Side-chain changes in a nanobody against an archease domain protein

The target is an archease domain-containing protein from Candidatus Woesearchaeota.

Target sequence: MAYEYKQHQADVGIRITADTIEHAFIDGAKAMFGVMVEIEGVENKQKVHIDCTGTDIPSLFVNFLNELLSQKDIEDMFFSDFRIDKLEEKEGMFYLEATASGERIAIGRHEIRTEVKAATFHGIRYENTDEGIMLQCVLDV

Starting nanobody, numbered sequentially along the chain: QVQLVESGGGLVQAGGSLRLSCAASGFSVRKYAMAWYRQAPGKEREWVAAIDVNDSDTKYADSVKGRFTISRDNAKNTVYLQMNSLKPEDTAVYYCYVLRRGKYWGQGTQVTVSA

Predicted structure:
């Protein structure tokens, strides 16, 4: 008898382009939840407030996504809508407050897809040019 | 209430080493990016080092890169600055800093590097 090790399915990369950092963060959050669920089927019934910090915009983005995953697990919710309430840089540090909206996970009603375990720094890219914002990272699925 | 208390400063000769500590209370150092700043006499406060929520993501001012290391001990709720190969121009009051709903600074610890 023999055995073999098989290559795992590749993780999911997301790439966001937007006119503002706030819009890029919102679209990144929507993209991440869209990996996990058909986001159009998630109603905005409850709000969850979060904050996070980072030492630069790319790290703040990854930290933001991971805080959303933490809140998803704590509240047993999917989120489908996002608002950035505050995004500021003070003394070389970044601070973000956001509101995520969604509802409790409903097996059988929500079209559930792939679990996202974490947002990662793998493949992290950030560009802020006259033509707009680009952010990307790899999600661990 | 958020408090940051620095310690470990002192007088040291050039080429020596010191380890600064920043004991935090009122929040978890694990959850927030934190930084060290310094202020030399007659100069503006300047950023020295920062550590992100992800411990492996650290940043340093060019003037200290390769000589200083920032780290965190979540169990002790403490952030450290290891300072090696010290130079007279490193002489300053060193401050610990966190941004969460507001700016919070420690009271500072004096580092003096003699030639």
């Amino acid at each position: 008898m023999a055995y073999e090790y098989k290559q795992h399915q590749a993780d999911v990369g997301i790439r966001i382009t937007a006119d503002t950092i706030e819009h890029a963060f919102i679209d990144g959050a929507k993209a991440m939840f869209g990996v996990m669920v058909e986001i159009e089927g998630v109603e905005n019934k409850q709000k969850v407030h979060i904050d996070c910090t980072g030492t630069d915009i790319p790290s703040l983005f990854v930290n933001f996504l991971n805080e959303l995953l933490s809140q998803k697990d704590i509240e047993d919710m999917f989120f489908s809508d996002f608002r950035i309430d505050k995004l500021e840089e003070k003394e070389g540090m970044f601070y973000l407050e956001a509101t995520a909206s969604g509802e409790r996970i409903a097996i059988g009603r929500h079209e559930i897809r792939t679990e996202v375990k974490a947002a990662t720094f793998h493949g992290i890219r950030y560009e802020n040019t006259d033509e707009g914002i680009m952010l990307q990272c790899v999600l661990d699925v | 209430q958020v408090q940051l208390v620095e310690s470990g400063g002192g007088l040291v000769q050039a080429g020596g080493s010191l380890r600064l500590s920043c004991a935090a209370s009122g929040f978890s150092v694990r959850k927030y990016a934190m930084a060290w700043y310094r202020q030399a006499p007659g100069k503006e406060r300047e950023w020295v080092a920062a550590i992100d929520v992800n411990d492996s993501d650290t940043k340093y001012a060019d003037s200290v890169k390769g000589r200083f290391t920032i780290s965190r001990d979540n169990a002790k709720n403490t952030v450290y600055l290891q300072m090696n190969s010290l130079k007279p121009e490193d002489t300053a009051v060193y401050y610990c800093y966190v941004l969460r709903r507001g700016k919070y600074w420690g009271q500072g610890t004096q580092v003096t590097v003699s030639a």

Every structure and binding outcome here comes from computation rather than experiment.

The first step is A33N, in CDR1. Predicted binding to the target is greatly impaired. The alanine lies against target T53, G54 and M93 and hydrogen-bonds to T53 through its backbone. With asparagine, no reliable complex emerges, perhaps because the larger amide does not fit. The starting design remains the reference, meaning the best design so far.

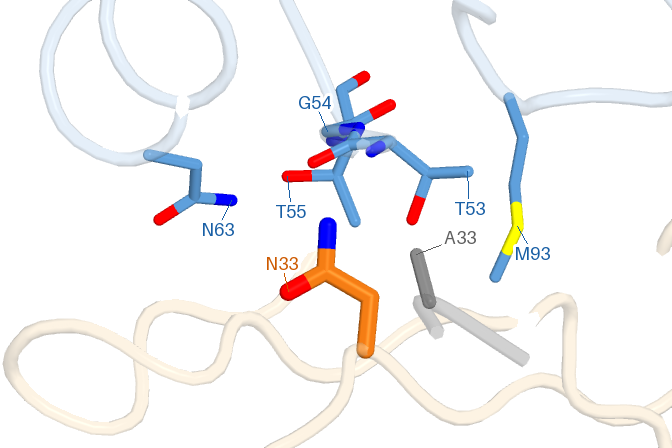
A33N near target T53, G54 and M93, with the old side chain gray, the new one orange and target residues blue. The close-ups each come from a single predicted structure, whose polar contacts are dashed; a bond that most other predictions lack is treated as absent in the text.

Next is K103N, in CDR3, and the prediction is a large improvement. The lysine forms a salt bridge with target E91, whereas asparagine only grazes target K90. Binder A33 also loses touch with target M93, and binder N54 with target F121. These losses don't explain the gain, though removing a positive charge near K90 might help. K103N joins the reference.

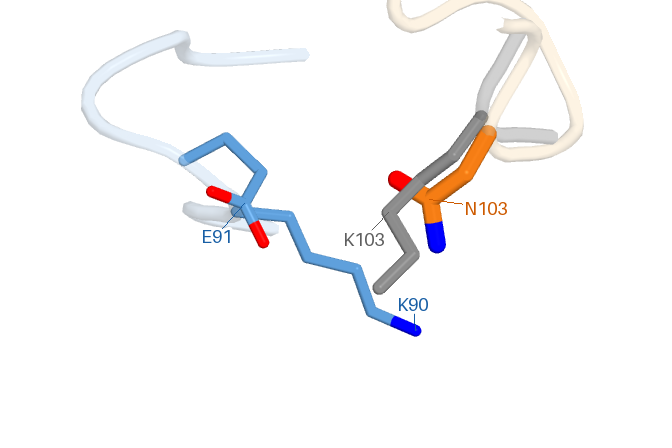
K103N with target K90 and E91.

The D57N variant, changed in CDR2, is predicted to bind more strongly than the reference. Both side chains merely brush target T55, S59 and F121, so the contacts offer no explanation. Dropping a negative charge may suit a surface that carries target D56. D57N is carried forward.

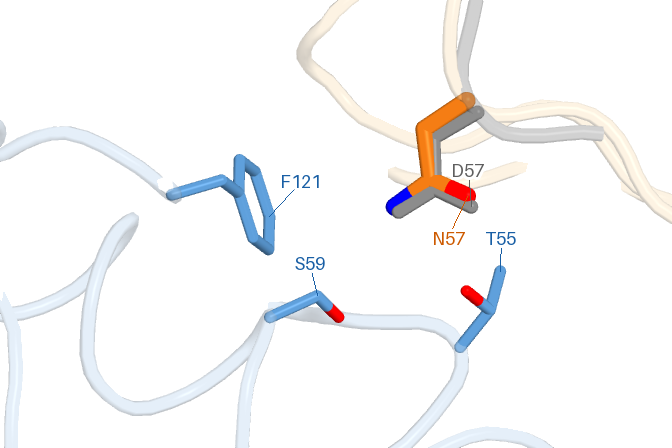
D57N with target T55, S59 and F121.

With A33Q, computed binding moves sharply downward. The alanine touches target G54 and keeps its backbone hydrogen bond to T53, but the glutamine variant cannot be placed with confidence. Like asparagine, it probably needs more room than this spot offers.

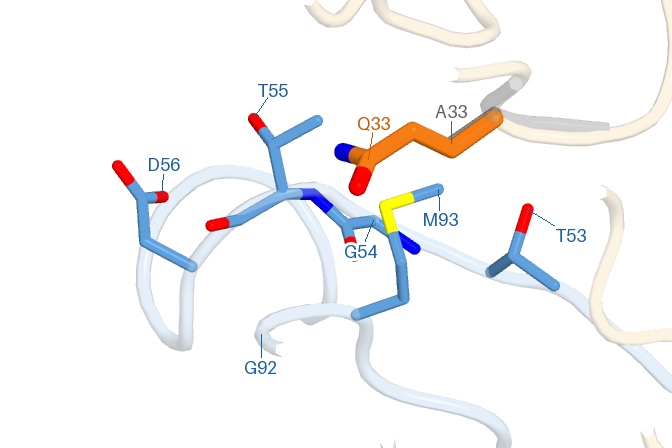
A33Q laid onto the earlier design's pose, near target T53, G54, T55 and M93.

Following D52E, in CDR2, predicted affinity decreases. The aspartate sits against target G54 and T55, hydrogen-bonding to the T55 backbone and to T55, S59 and N63. Glutamate keeps all of this and leans on S59 too, but brings its charge close to target D56. Repulsion is a plausible cost in this pose, and the reference keeps aspartate.

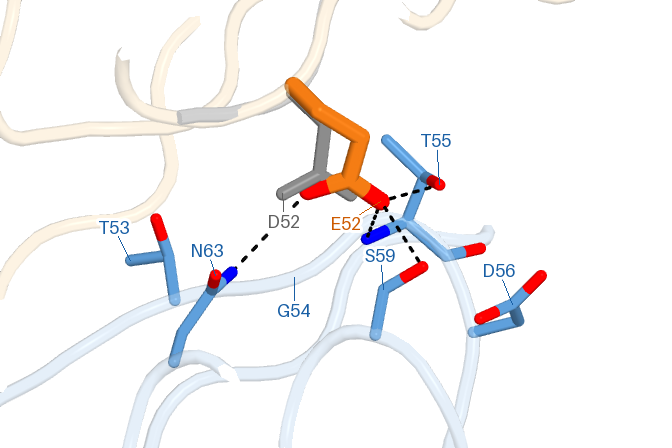
D52E with target T55, D56, S59 and N63.

Modelled binding under Y97K, in CDR3, is badly impaired. The tyrosine rests against target E91 and M93. Lysine could in principle pair with E91, yet no dependable complex is found. A flexible, charged chain is probably a poor substitute for the ring's broad surface.

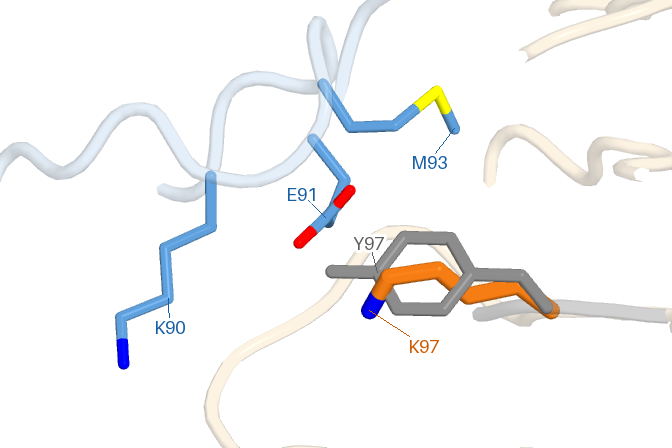
Y97K laid onto the earlier design's pose, near target K90, E91 and M93.

L99V, also in CDR3, is a predicted setback. Leucine reaches target K90, M93, F94 and Y95, while the shorter valine meets only T53 and Y95. Binder N54 regains target F121, but binder K31 loses a salt bridge with target D51. Valine seems too short to cover the same patch, so leucine stays.

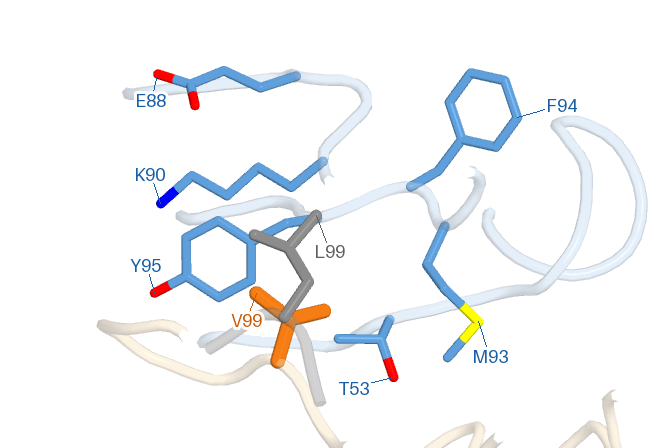
L99V with target T53, K90, M93, F94 and Y95.

The D52T variant is expected to be a far weaker binder than the reference. Aspartate's hydrogen bonds to target T55, S59 and N63 give way to an uncertain placement of the whole nanobody. A lone hydroxyl on a short branch likely cannot serve the partners that a carboxylate can.

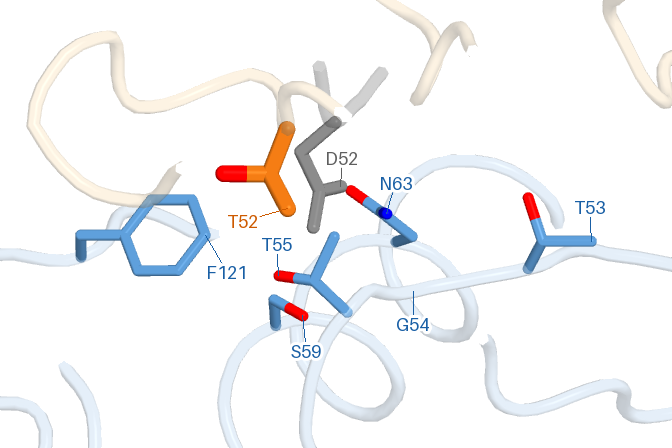
D52T with target T55, S59 and N63.

For A33T, the predicted direction is upward. Alanine offers a backbone hydrogen bond to target T53 and contact with G54. Threonine lies against both, and hydrogen-bonds to the T53 backbone and to target N63. It appears compact enough to fit where the amides do not, while adding a useful hydroxyl.

The nanobody also shifts. Binder A35 now meets target M93, and in the framework, Y37 hydrogen-bonds to target Y95 and W47 touches target E91. Binder K31 and Y32 let go of target D51. A33T enters the reference, so the following changes start from this new pose.

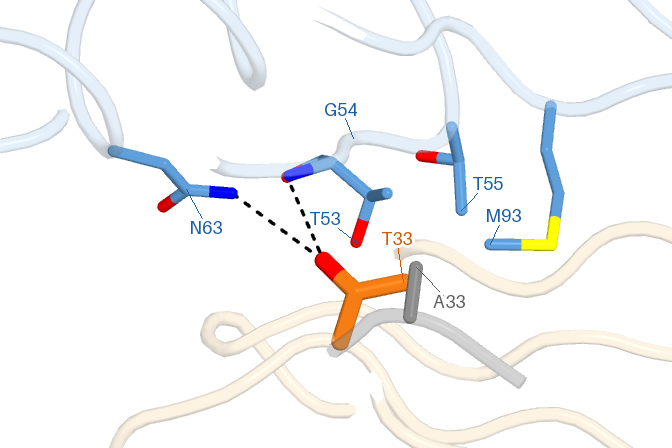
A33T with target T53, G54 and N63.

Computed affinity drops steeply after R100N, in CDR3. The arginine makes only glancing contact with target D51, yet the asparagine variant has no trustworthy pose. So light a contact hardly explains that. The positive charge or an effect on loop shape may matter.

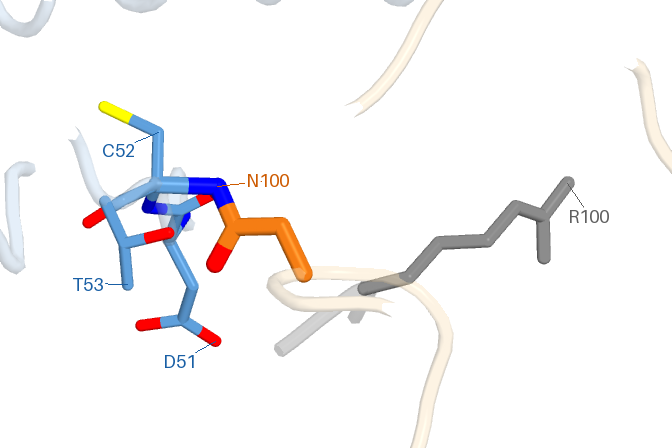
R100N with target D51, C52 and T53.

Binding under G102K, in the same loop, is predicted to be severely impaired. The glycine backbone hydrogen-bonds to target D51, whereas lysine finds no lasting partner. Binder D52 gains a hydrogen bond to target S59, but binder T33 loses its bonds to target T53 and N63, and binder A35 leaves target M93. The loop may need a backbone shape that glycine adopts most easily.

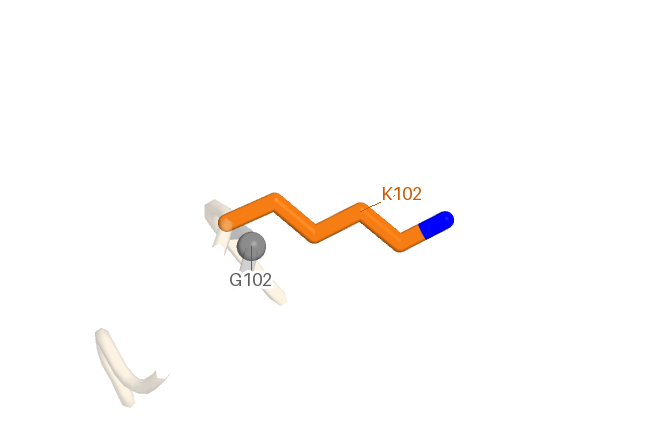
G102K, with the old binder laid onto the new pose and no target residue close enough to draw.

The next step is D52E again, now with T33 in the reference, and it is a predicted improvement. In the shifted pose, aspartate hydrogen-bonds to target T55 and N63 but no longer to S59. Glutamate keeps those bonds, restores the one to S59 and lies against S59 and F121, although binder T33 loses some contact with target T53.

The close approach to target D56 seen earlier is absent. The extra length seems to pay off only once the nanobody has moved, which shows why a change has to be judged in its background. D52E is kept.

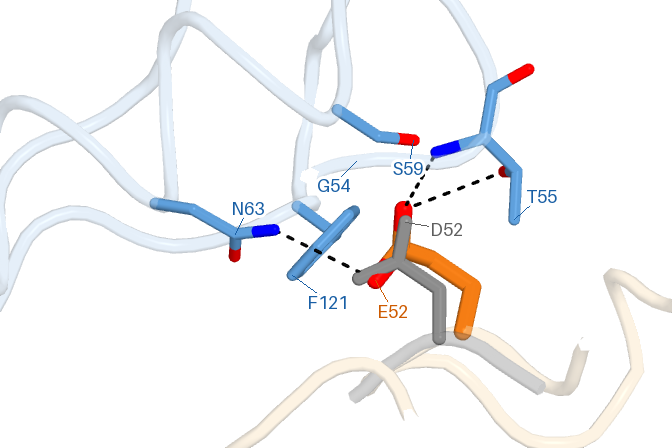
D52E with target T55, S59, N63 and F121.

Set against this reference, the G102S variant is modelled as a much weaker binder. Glycine's backbone bond to target D51 disappears, and serine makes no stable contact. The pose shifts, separating binder T33 from target G54, A35 from target M93 and Y37 from target Y95. Since even serine is costly, the loop probably needs glycine's backbone freedom.

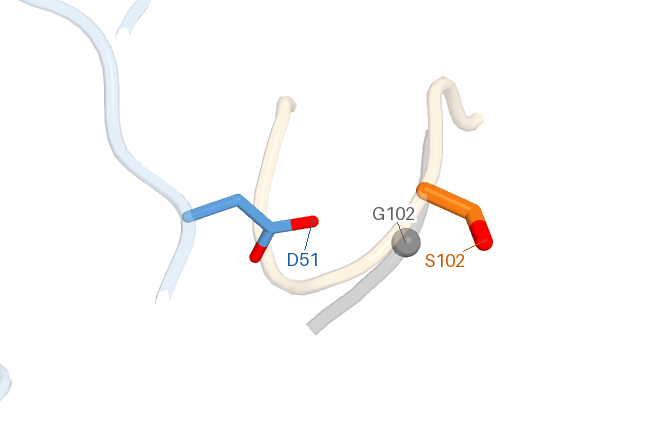
G102S with target D51.

N57Y sends predicted binding steeply downward. Asparagine just skims target T55, D56 and S59, while tyrosine settles against target F121. That new aromatic contact looks attractive and does not account for the result. The ring's bulk may be awkward beside the rest of CDR2.

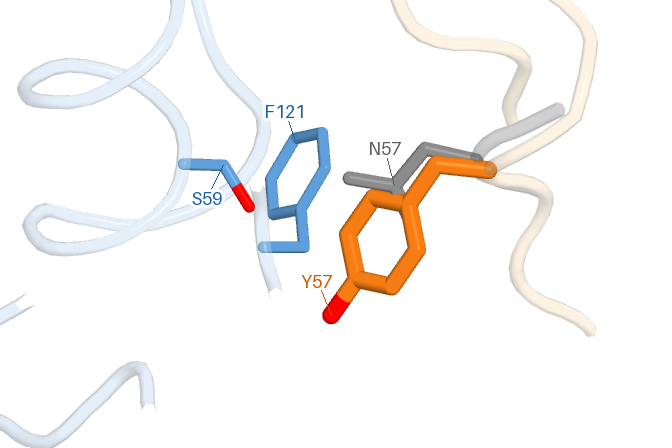
N57Y, with the old binder laid onto the new pose, near target S59 and F121.

Expected affinity decreases greatly with L99F. In the current pose, leucine lies along the target strand at D51, C52 and T53. Phenylalanine yields no convincing complex, perhaps because its rigid ring is too large. Together with the valine result, this suggests that size and shape matter as well as hydrophobicity.

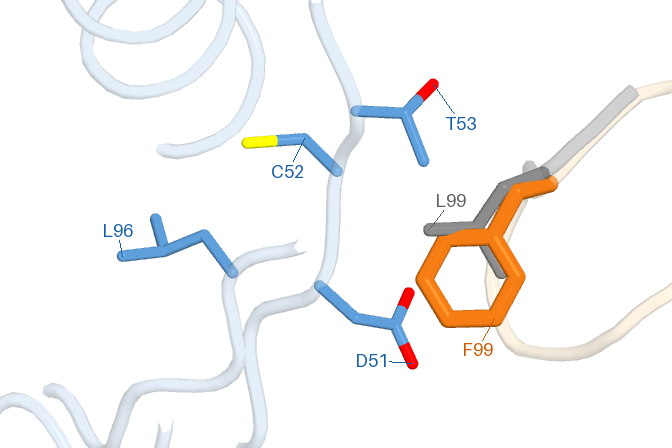
L99F with target D51, C52 and T53.

Predicted binding is heavily impaired under A35G, in CDR1. Alanine's methyl group touches target M93, and without it the binding mode becomes uncertain. Glycine removes that nonpolar contact and may also loosen the nanobody's own strand.

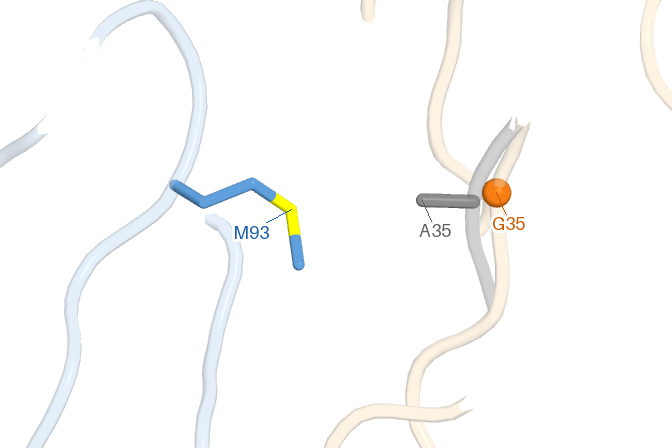
A35G laid onto the earlier design's pose, near target M93.

A50I, in CDR2, is a large computed setback. Alanine only just reaches target T55 and M93, and the isoleucine variant has no well-defined pose. What looks like a gap to fill may be too narrow for a branched side chain.

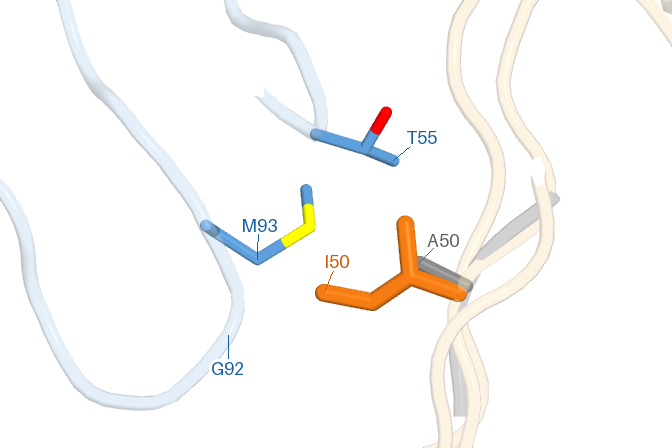
A50I laid onto the earlier design's pose, near target T55, G92 and M93.

The N54V variant, also changed in CDR2, is predicted to bind far more weakly than the reference. Both residues touch target F121, but with valine, binder T33 loses its hydrogen bond to the target T53 backbone and its contacts with G54 and M93. Valine may reshape the loop and unseat neighboring CDR1.

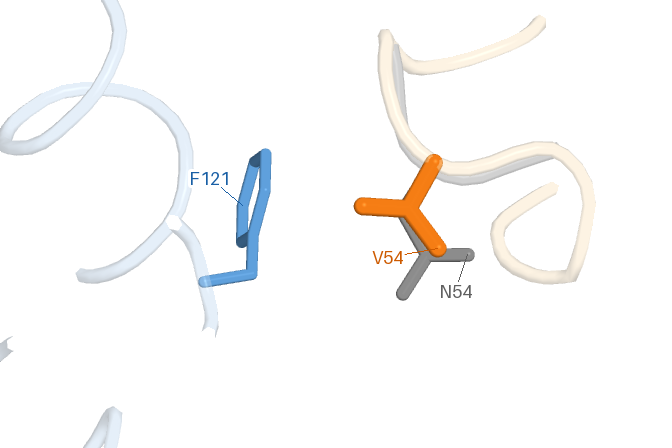
N54V with target F121.

The best design overall is A33T+D52E+D57N+K103N. It has a confidently modelled interface and is predicted to bind far better than the start.

Final sequence: QVQLVESGGGLVQAGGSLRLSCAASGFSVRKYTMAWYRQAPGKEREWVAAIEVNDSNTKYADSVKGRFTISRDNAKNTVYLQMNSLKPEDTAVYYCYVLRRGNYWGQGTQVTVSA

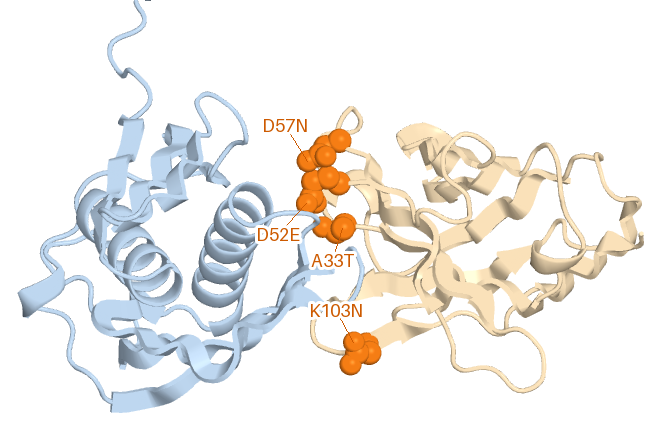
The final complex, with the target pale blue, the binder pale orange and the side chains that differ from the start as orange spheres.

The predictions favor a polar core aimed at target T53, T55, S59 and N63. Binder position 33 does best with a compact threonine, which bonds to the T53 backbone and N63. Position 52 wants a carboxylate for T55, S59 and N63, with glutamate preferred once T33 is present. Binder K59 adds bonds to the backbones of target T55 and G92.

Around that core, the models favor closely fitted side chains: binder A35 against target M93, Y97 against target Y95, L99 along target D51 to T53, and N54 beside target F121. Binder G102 and R101 bond to target D51 through their backbones, and R101 pairs with target E67. Framework Y37 and W47 reach target Y95 and E91 to M93, respectively. K59, R101, Y37 and W47 are never varied, so their importance is inferred from contacts alone.

At the edges, the predictions prefer neutral asparagine at binder 57 and 103, and arginine at 100. They argue against amides at 33, glycine at 35, added bulk at 50, 57 or 99, threonine at 52, valine at 54 or 99, lysine at 97, replacing G102, and placing an acid close to target D56.